# Redesigning a nanobody against a DUF4911 domain-containing protein

The target is a DUF4911 domain-containing protein from Thermincola, and the binder is a nanobody.

Target sequence: MGRRYKGKFCNRIQPDMLGTGEVYYEVRVDTDKINFFTKILEAHERLAFVVQVDPARGTLGMLSTKSQEHELMQVLQSLPLKIEIL

Starting nanobody sequence: QVQLVESGGGLVQAGGSLRLSCAASRRSSYIPALAWFRQAPGKEREFVAKIDGRDGTTTYGDSVKGRFTISRDNAEYLVYLQMDSLKPEDTAVYYCAAKVLRFLYLDPETPYYWGQGTQVTVSS

The predicted pose of the binder on its target:
């Protein structure tokens, strides 16, 4: 599902949409965990902005920043989930 | 894809100083730490220094401890190696290196990505 990014509705982030200091990650989790994972990310809006979710494939895209990506990854590593960075 | 580009190498007299830079470019590739290695002719690559992106912890090889300082620009993926009190035995090609996590845990068997290297030559 698409989300707004910089005031635009976006179904998929393209490389030319990123600003200085922004980083983009696409990840996969087990499909029966995707709803839980999405809710966790929504609770951590300071660290990541969810821009696309494909529940059937268990994949989602997220935006973070160079300054916050390490804290984001520490949070994700603490979850009882296997998370693959695509 | 990850690309690591080193710069700042050159010729310097013993006792001198030099500062190397490493720029990382990547998309959807998480790099928890950046490191420097070096390789002198006929020798195996030697660990020089590492800086952790999460907590800024630095680690140094015994042969450079106290003389080299690794640092990073928090706003950019730029990592620096300040090399002071240089000796002829520091002559080597210096490589920026990183492990890229596919899963959110570090596997000791994960191979390094390497830059092309920058030559440092210390004359006596």
């Amino acid at each position: 599902m698409g989300r707004r990014y910089k005031g635009k509705f976006c179904n998929r982030i393209q490389p030319d949409m990123l600003g200085t200091g922004e980083v983009y990650y696409e990840v996969r989790v087990d499909t029966d965990k995707i709803n839980f994972f999405t809710k966790i990310l929504e609770a951590h809006e300071r660290l990541a902005f969810v821009v696309q979710v494909d529940p059937a494939r268990g994949t989602l895209g997220m935006l973070s920043t160079k300054s916050q990506e390490h804290e984001l990854m520490q949070v994700l590593q603490s979850l009882p989930l296997k998370i693959e960075i695509l | 894809q990850v690309q690591l580009v080193e710069s700042g190498g050159g010729l310097v007299q013993a006792g001198g100083s030099l500062r190397l830079s490493c720029a990382a470019s990547r998309r959807s590739s998480y790099i928890p730490a950046l490191a420097w290695f070096r390789q002198a002719p006929g020798k195996e690559r030697e660990f020089v220094a590492k800086i952790d992106g999460r907590d800024g912890t630095t680690t140094y090889g015994d042969s450079v401890k106290g003389r080299f300082t690794i640092s990073r620009d928090n706003a950019e993926y730029l990592v620096y190696l300040q090399m002071d009190s240089l000796k002829p035995e520091d002559t080597a090609v210096y490589y920026c290196a990183a492990k890229v996590l596919r899963f959110l845990y570090l596997d000791p068997e994960t191979p390094y990505y390497w830059g092309q290297g920058t030559q440092v030559t210390v004359s006596s």

The structures and binding effects described here are all computed predictions, and none has been measured in a laboratory. Residues are numbered sequentially along each chain.

## 1. G53W

The first variant carried a single mutation in CDR2, G53W. It was predicted to bind about as well as the starting design, so the starting design stayed as the template.

In the template, the backbone of G53 hydrogen-bonded to H70, on a helix of the target. In the variant, W53 packed against H70 instead, and that hydrogen bond was gone. Nearby, the binder's R54 also lost its packing on the target's Q74. The large aromatic side chain gained a surface to rest on, but probably no more than it cost.

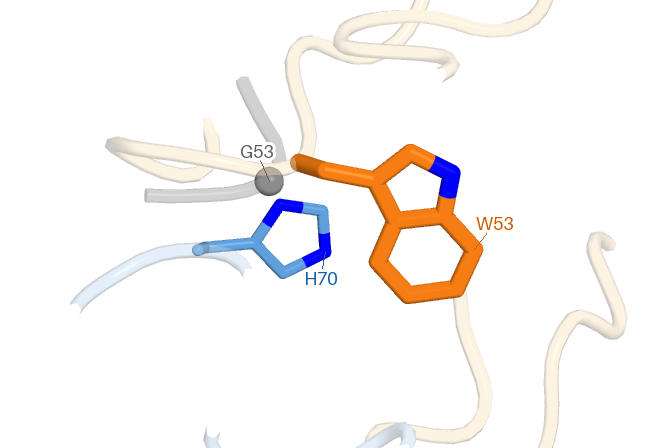
The G53W mutation beside the target's H70, with the old side chain in gray, the new one in orange and the target in blue. The close-ups each come from a single predicted structure, whose polar contacts are dashed; the text follows the consensus of the predictions, so the two can differ.

## 2. P32Y, A33D, P111Y

This variant combined two CDR1 mutations, P32Y and A33D, with P111Y in CDR3. It was predicted to bind better than the starting design and became the new template, with all three mutations carried forward.

The mutated residues themselves explain little. P32 had only grazed the target's H70, and Y32 only grazed Q77. Positions 33 and 111 had no steady contact before or after. The changes appeared at neighbors: S28 now packed on Y25, L101 on I85 and P108 on Q77. In exchange, R54 lost its packing on Q74, and the backbone of L104 lost a hydrogen bond to Q77. The three mutations came together, so none can be credited alone.

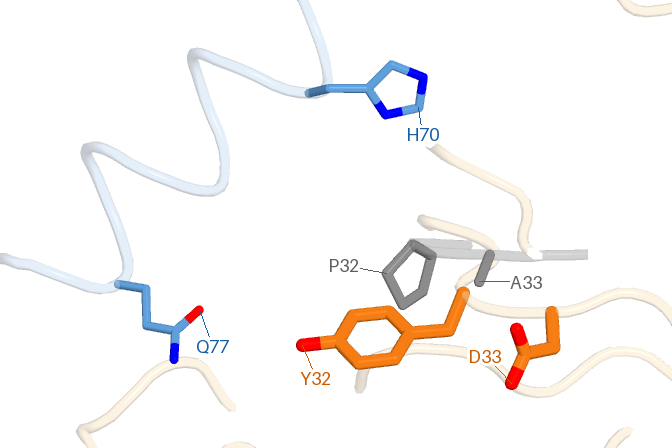
The P32Y and A33D mutations, with the target's H70 and Q77.

## 3. Y30L, Y32H, L101P, Y105K

Here two CDR1 mutations, Y30L and Y32H, joined two in CDR3, L101P and Y105K. The variant scored far below the template in the predictions, and the template was kept.

In the template, Y30 was a busy residue: it packed on the target's Y25, E69, H70 and M73 and hydrogen-bonded to H70. L101 packed on I85, Y105 on K82, and Y32 lightly touched Q77. The model could not place the variant reliably on the target, so there are no new contacts to compare. One likely contributor is Y30L, since leucine has neither an aromatic ring nor a group that can hydrogen-bond to H70. With four mutations at once, the blame cannot be divided.

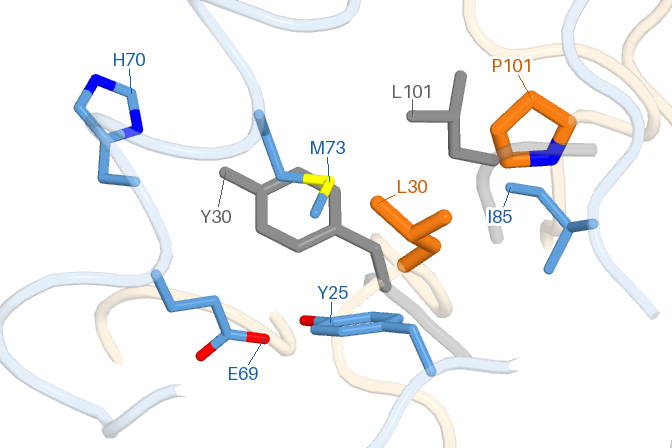
The Y30L and L101P mutations, with the target's Y25, E69, H70, M73 and I85.

## 4. S29W

This variant changed one CDR1 residue, S29W. It was expected to be a much weaker binder than the template, which therefore stayed in place.

S29 sat at the edge of the interface, with only a light touch on the target's Y25. Its neighbors did more: S28 and Y30 both made firm contacts on either side of it. With tryptophan at position 29, the model lost any dependable placement of the nanobody. Tryptophan is far larger than serine, so crowding is a reasonable inference, although no reliable pose shows it directly.

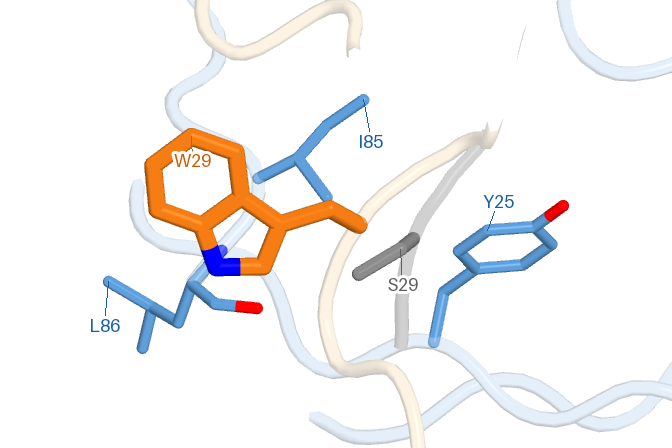
The S29W mutation, with the target's Y25, I85 and L86.

## 5. S29V

The same CDR1 position was changed again, this time with S29V alone. This variant also underperformed the template by a wide margin in silico, and the template did not change.

The starting point was the same serine, lightly touching the target's Y25. Valine is much smaller than tryptophan, yet the predicted binding mode was again lost. Valine is still bulkier than serine and has no hydroxyl group. Together with S29W, the result suggests that this spot has little room for a larger side chain, even though the serine itself contacts almost nothing.

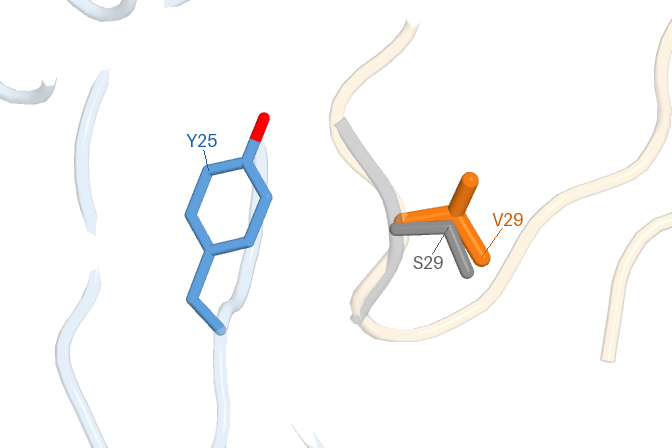
The S29V mutation beside the target's Y25.

## 6. S29A, L106M, Y111P

This variant carried S29A in CDR1 with L106M and Y111P in CDR3, the last of these restoring the proline of the starting design. It was predicted to bind better than the template and replaced it, so all three mutations were carried forward.

A29 kept the light touch on the target's Y25. M106 lost the faint contact that L106 had made with Q77, and position 111 stayed clear of the target. Elsewhere in CDR3, L104 gained packing on M73 and Y105 gained packing on I83, while L101 let go of I85, F103 of K82 and P108 of Q77. Alanine is smaller than serine, which fits the idea of a tight spot at position 29. The gain still belongs to the set of three, not to any one of them.

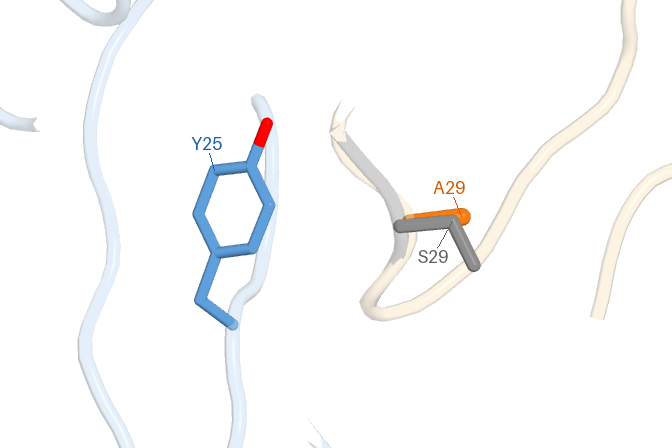
The S29A mutation beside the target's Y25.

## 7. D33A

One CDR1 residue changed here, D33A, which put back the alanine of the starting design. The variant outperformed the template in silico and became the new template, now with A33.

Neither D33 nor A33 made steady contact with the target, and no other contact changed noticeably. The interface therefore does not explain the improvement. Because the mutation was made alone, the predicted benefit can be assigned to it, at least in this background. It also means that the aspartate introduced earlier with P32Y and P111Y was not worth keeping here.

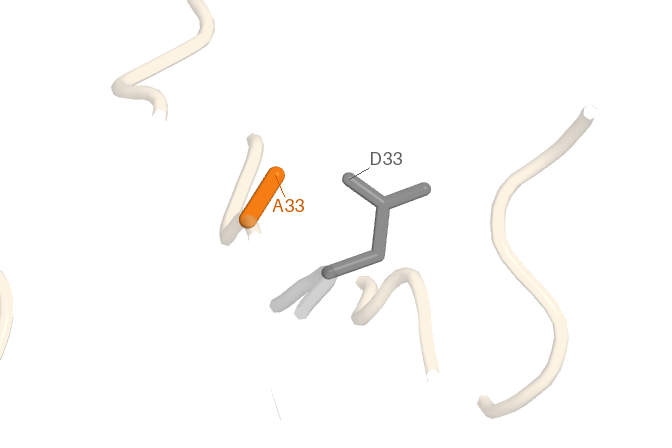
The D33A mutation, with no target residue close enough to be drawn.

## 8. S28T, Y30W, R102E

This variant joined two CDR1 mutations, S28T and Y30W, to R102E in CDR3. It was predicted to bind far worse than the template, which was retained.

In the template, the side chain of S28 hydrogen-bonded to the backbone of the target's L86, and Y30 both packed on and hydrogen-bonded to H70. R102 formed a salt bridge with E84, and its backbone paired with that of I85. No trustworthy pose remained for the variant. R102E is a plausible culprit, because it swaps a positive charge for a negative one opposite the negatively charged E84. The trial cannot say how T28 or W30 would behave alone.

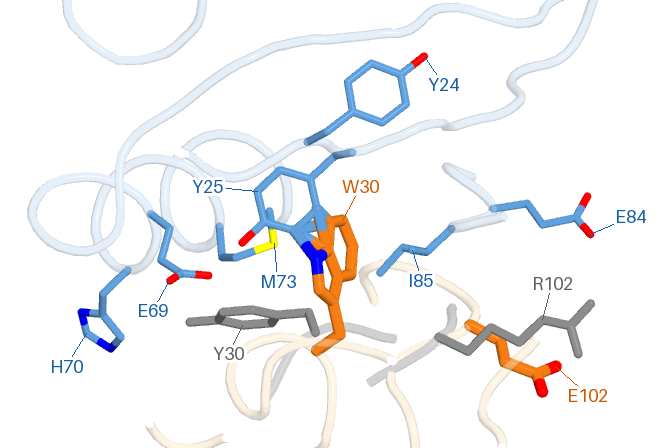
The Y30W and R102E mutations, with the target's Y24, Y25, E69, H70, M73, E84 and I85.

## 9. Y30W, R54A, D55S, Y112W

Four mutations came together here: Y30W in CDR1, R54A and D55S in CDR2, and Y112W in CDR3. The variant scored above the template in the predictions and took its place, with all four carried forward.

W30 kept the hydrogen bond to the target's H70 and the packing on H70 and M73. It gave up Y25 and E69 and picked up Q77. A54 packed on Q74, where R54 had packed on H70. Positions 55 and 112 touched nothing steadily in either design, while the side chain of R102 gained a hydrogen bond to the backbone of I85. Tryptophan is a large aromatic residue that can still hydrogen-bond, which probably lets it stand in for tyrosine. How much each mutation added is unknown.

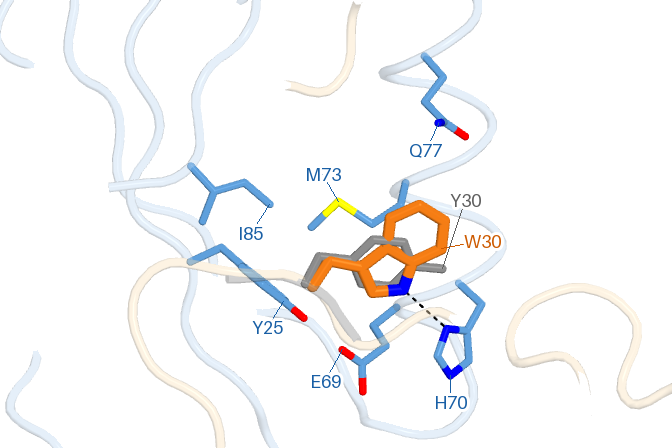
The Y30W mutation, with the target's Y25, E69, H70, M73, Q77 and I85.

## 10. R26P, W30D, L104A

This variant changed two CDR1 residues, R26P and W30D, and one in CDR3, L104A. It was expected to be a far weaker binder than the template, so the template stood.

All three positions had been working. The side chain of R26 hydrogen-bonded to Y25 and to the backbone of Y24, W30 gripped H70, M73 and Q77, and L104 packed on M73, L76, Q77, I83 and I85. The model found no convincing way to dock the variant. Alanine is probably too small to cover the patch that leucine filled, but the other two mutations removed important groups as well.

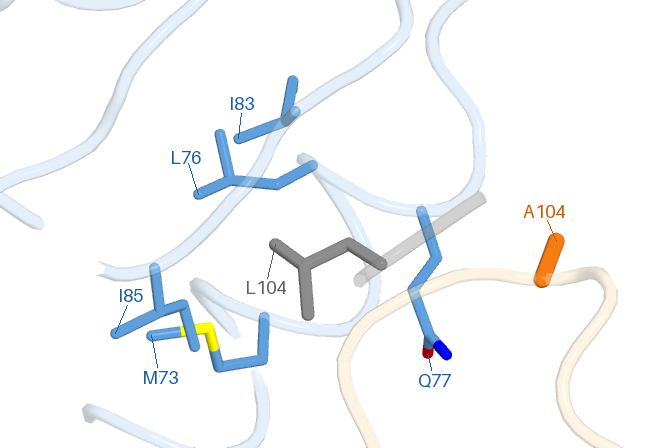
The L104A mutation laid onto the template's pose, with the target's M73, L76, Q77, I83 and I85.

## 11. S28V, A29D, R102H, L104P

Two CDR1 mutations, S28V and A29D, were combined with two in CDR3, R102H and L104P. The variant fell far below the template in predicted binding, and nothing was carried forward.

The template's S28 hydrogen-bonded through its side chain to the backbone of the target's L86 and packed on the same residue. A29 lightly touched Y25 and I85, R102 held E84 and I85, and L104 covered its mostly nonpolar patch. The prediction for the variant was too uncertain to yield contacts. Histidine is mostly uncharged at neutral pH, so R102H likely weakened the attraction to E84. Any of the other three could also have contributed.

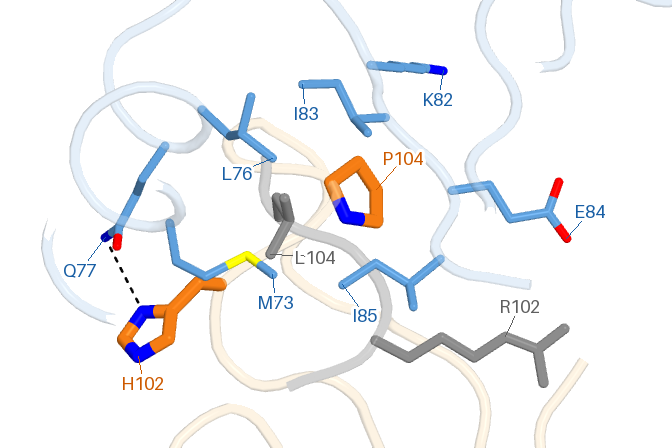
The L104P and R102H mutations, with the target's M73, L76, Q77, K82, I83, E84 and I85.

## 12. G53L, F103I, M106G

This variant paired G53L in CDR2 with F103I and M106G in CDR3. It was predicted to bind worse than the template, though its placement on the target survived. The template was kept.

Several contacts were gained. L53 packed on the target's H70, which G53 had only grazed; I103 packed on K82 as well as E84; G106 lightly touched Q77; and Y105 reached L81. The losses fell on established contacts: W30 left Q77, L104 left M73, and the side chain of R102 lost its hydrogen bond to the backbone of I85. The new contacts apparently did not make up for these, but the trial does not show which mutation caused them.

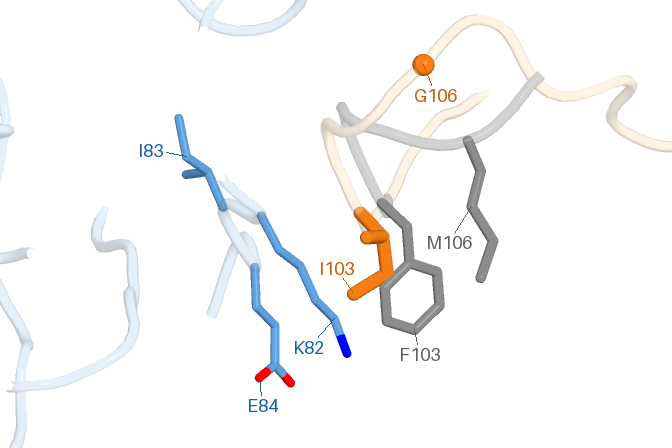
The F103I and M106G mutations, with the target's K82, I83 and E84.

## 13. R102I, F103L, Y105R

Three CDR3 residues changed together: R102I, F103L and Y105R. The variant was predicted to bind far worse than the template, which remained in use.

In the template, these residues lined up along one stretch of the target. R102 formed its salt bridge with E84 and its hydrogen bonds to the backbone of I85, F103 packed on E84, and Y105 packed on K82 and I83. The variant had no dependable pose. Y105R brings a positive charge to a position next to the positively charged K82, which may have hurt, while R102I also removed the partner of E84. The two effects cannot be separated here.

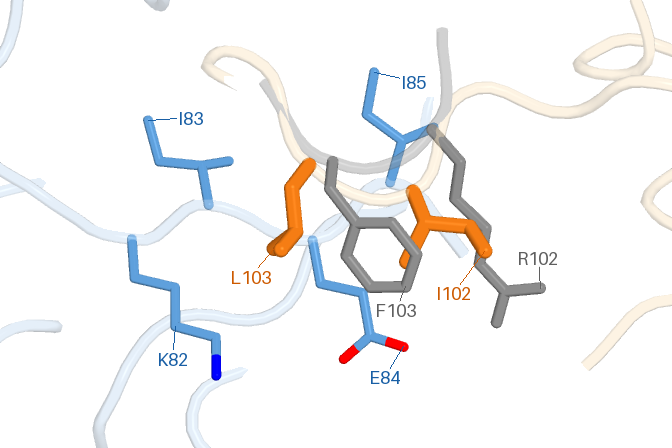
The R102I and F103L mutations, with the target's K82, I83, E84 and I85.

## 14. R26Y, S28Y, L104Y

Tyrosine was placed at three positions in this variant: R26Y and S28Y in CDR1, and L104Y in CDR3. In silico it underperformed the template heavily, and the template was unchanged.

The residues replaced were R26, bonded to Y24 and Y25; S28, bonded to the backbone of L86; and L104, packed on M73, L76, Q77, I83 and I85. Once more the model could not settle on a binding mode. Tyrosine is larger than leucine and carries a polar hydroxyl, so it probably suits the mostly nonpolar patch around L104 less well. The changes at 26 and 28 may matter just as much.

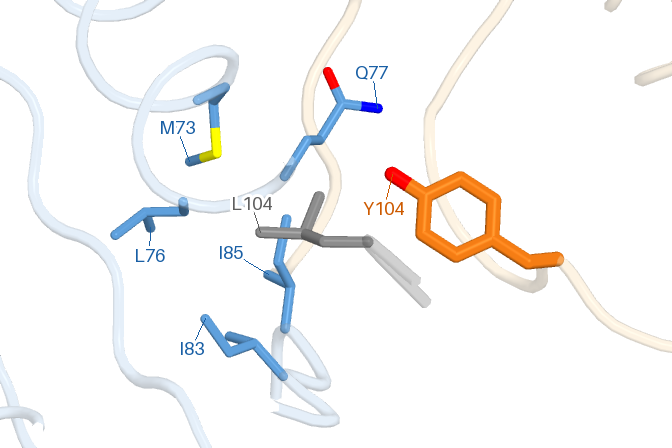
The L104Y mutation laid onto the template's pose, with the target's M73, L76, Q77, I83 and I85.

## 15. R26L, A54Y, L104G, Y105W

This variant spread four mutations over the three loops: R26L in CDR1, A54Y in CDR2, and L104G and Y105W in CDR3. It was expected to bind far more weakly than the template, which was kept.

A54 had packed on the target's Q74 and Y105 on K82 and I83, alongside the larger contributions of R26 and L104. No reliable contacts could be read for the variant. Glycine has no side chain with which to cover the nonpolar patch, so L104G is a likely source of trouble. Leucine at position 26 also cannot make the hydrogen bonds of arginine. A54Y and Y105W remain unjudged on their own.

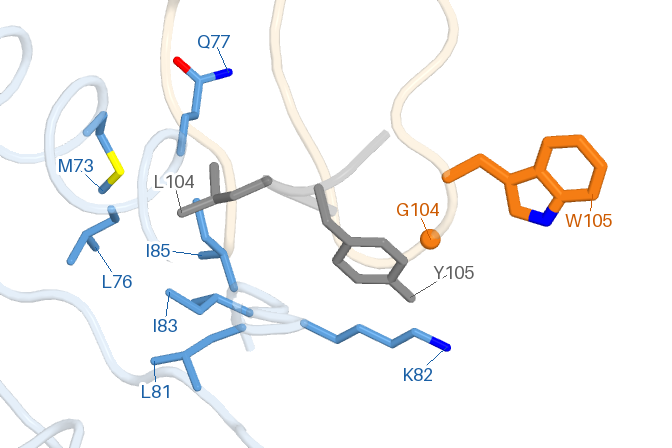
The L104G and Y105W mutations laid onto the template's pose, with the target's M73, L76, Q77, L81, K82, I83 and I85.

## 16. R102N, L104F, Y105L

Three CDR3 mutations were combined here: R102N, L104F and Y105L. The variant scored far below the template in the predictions, and the template was retained.

L104F is the mildest change in character, since phenylalanine is nonpolar like leucine, though larger and aromatic. Y105L removed the ring that had packed on the target's K82 and I83, and R102N removed the charge that had paired with E84. The predicted pose was again unreliable. The loss of that charge is a reasonable suspect, but this combination cannot isolate it.

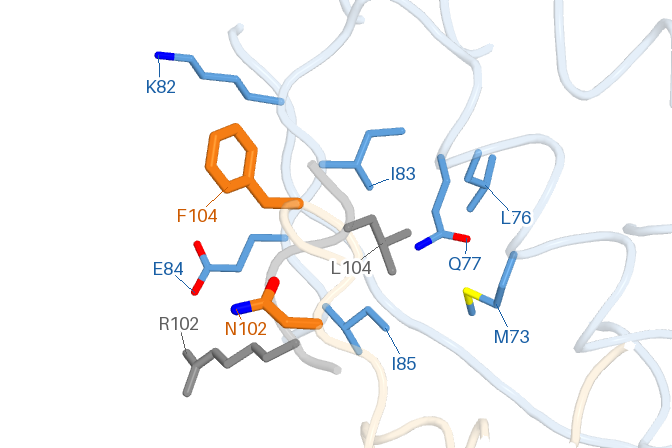
The L104F and R102N mutations laid onto the template's pose, with the target's M73, L76, Q77, K82, I83, E84 and I85.

## 17. R102N

This variant made one CDR3 mutation, R102N. It was predicted to bind far worse than the template, so the template kept its arginine.

R102 had packed on and formed a salt bridge with the target's E84, while both its backbone and its side chain hydrogen-bonded to the backbone of I85. With asparagine, the model lost its confident placement of the nanobody. Asparagine is polar but uncharged, so it cannot form the salt bridge. Because nothing else changed, this result ties the large predicted loss to R102 itself, and shows that R102N alone could account for the outcome of the previous combination.

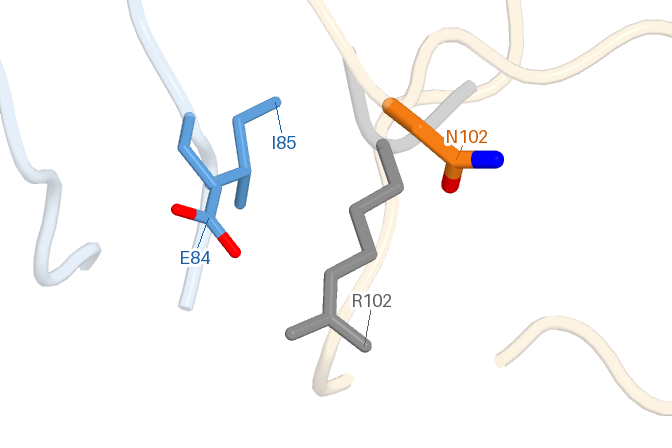
The R102N mutation, with the target's E84 and I85.

## The best design

The best design overall was the variant from trial 9. It differs from the starting nanobody by S29A, Y30W, P32Y, R54A, D55S, L106M and Y112W, and it is predicted to bind far better than that start.

Final nanobody sequence: QVQLVESGGGLVQAGGSLRLSCAASRRSAWIYALAWFRQAPGKEREFVAKIDGASGTTTYGDSVKGRFTISRDNAEYLVYLQMDSLKPEDTAVYYCAAKVLRFLYMDPETPWYWGQGTQVTVSS

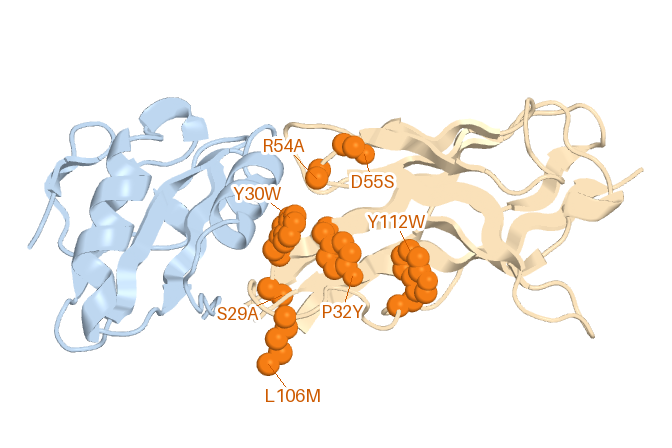
The whole final complex, with the target in pale blue, the binder in pale orange and the side chains that differ from the start as orange spheres.

## What this target wants from a binder

The clearest requirement is a positive charge at position 102, facing the target's E84. Arginine also hydrogen-bonds to the backbone of I85. Asparagine alone was enough for a large predicted loss, and variants containing glutamate, histidine or isoleucine there also fared far worse.

Position 104 appears to want leucine, which covers M73, L76, Q77, I83 and I85. Alanine, glycine, proline, tyrosine and phenylalanine all appeared in variants that failed badly, but always alongside other mutations, so the preference is likely, not proven.

Position 30 favors a large aromatic side chain that can hydrogen-bond to H70. Tyrosine and tryptophan both served in successful templates, while leucine and aspartate appeared only in poor combinations.

Position 29 should stay small. Valine and tryptophan each failed alone, whereas alanine was part of an improved variant. Beside it, the predictions favor keeping R26, for its bonds to Y24 and Y25, and S28, for its bond to the backbone of L86. Neither was tested alone. The same caution applies to Y105, which packs on K82 and I83. Lysine or arginine there would sit close to a like charge.

Position 53 offers little: tryptophan made no real difference, and leucine came with a weaker combination. Position 33 favors alanine over aspartate, for reasons the contacts do not reveal. Overall, the predictions favor protecting the R102 and L104 contacts first, keeping an aromatic residue over H70, and avoiding bulk at position 29.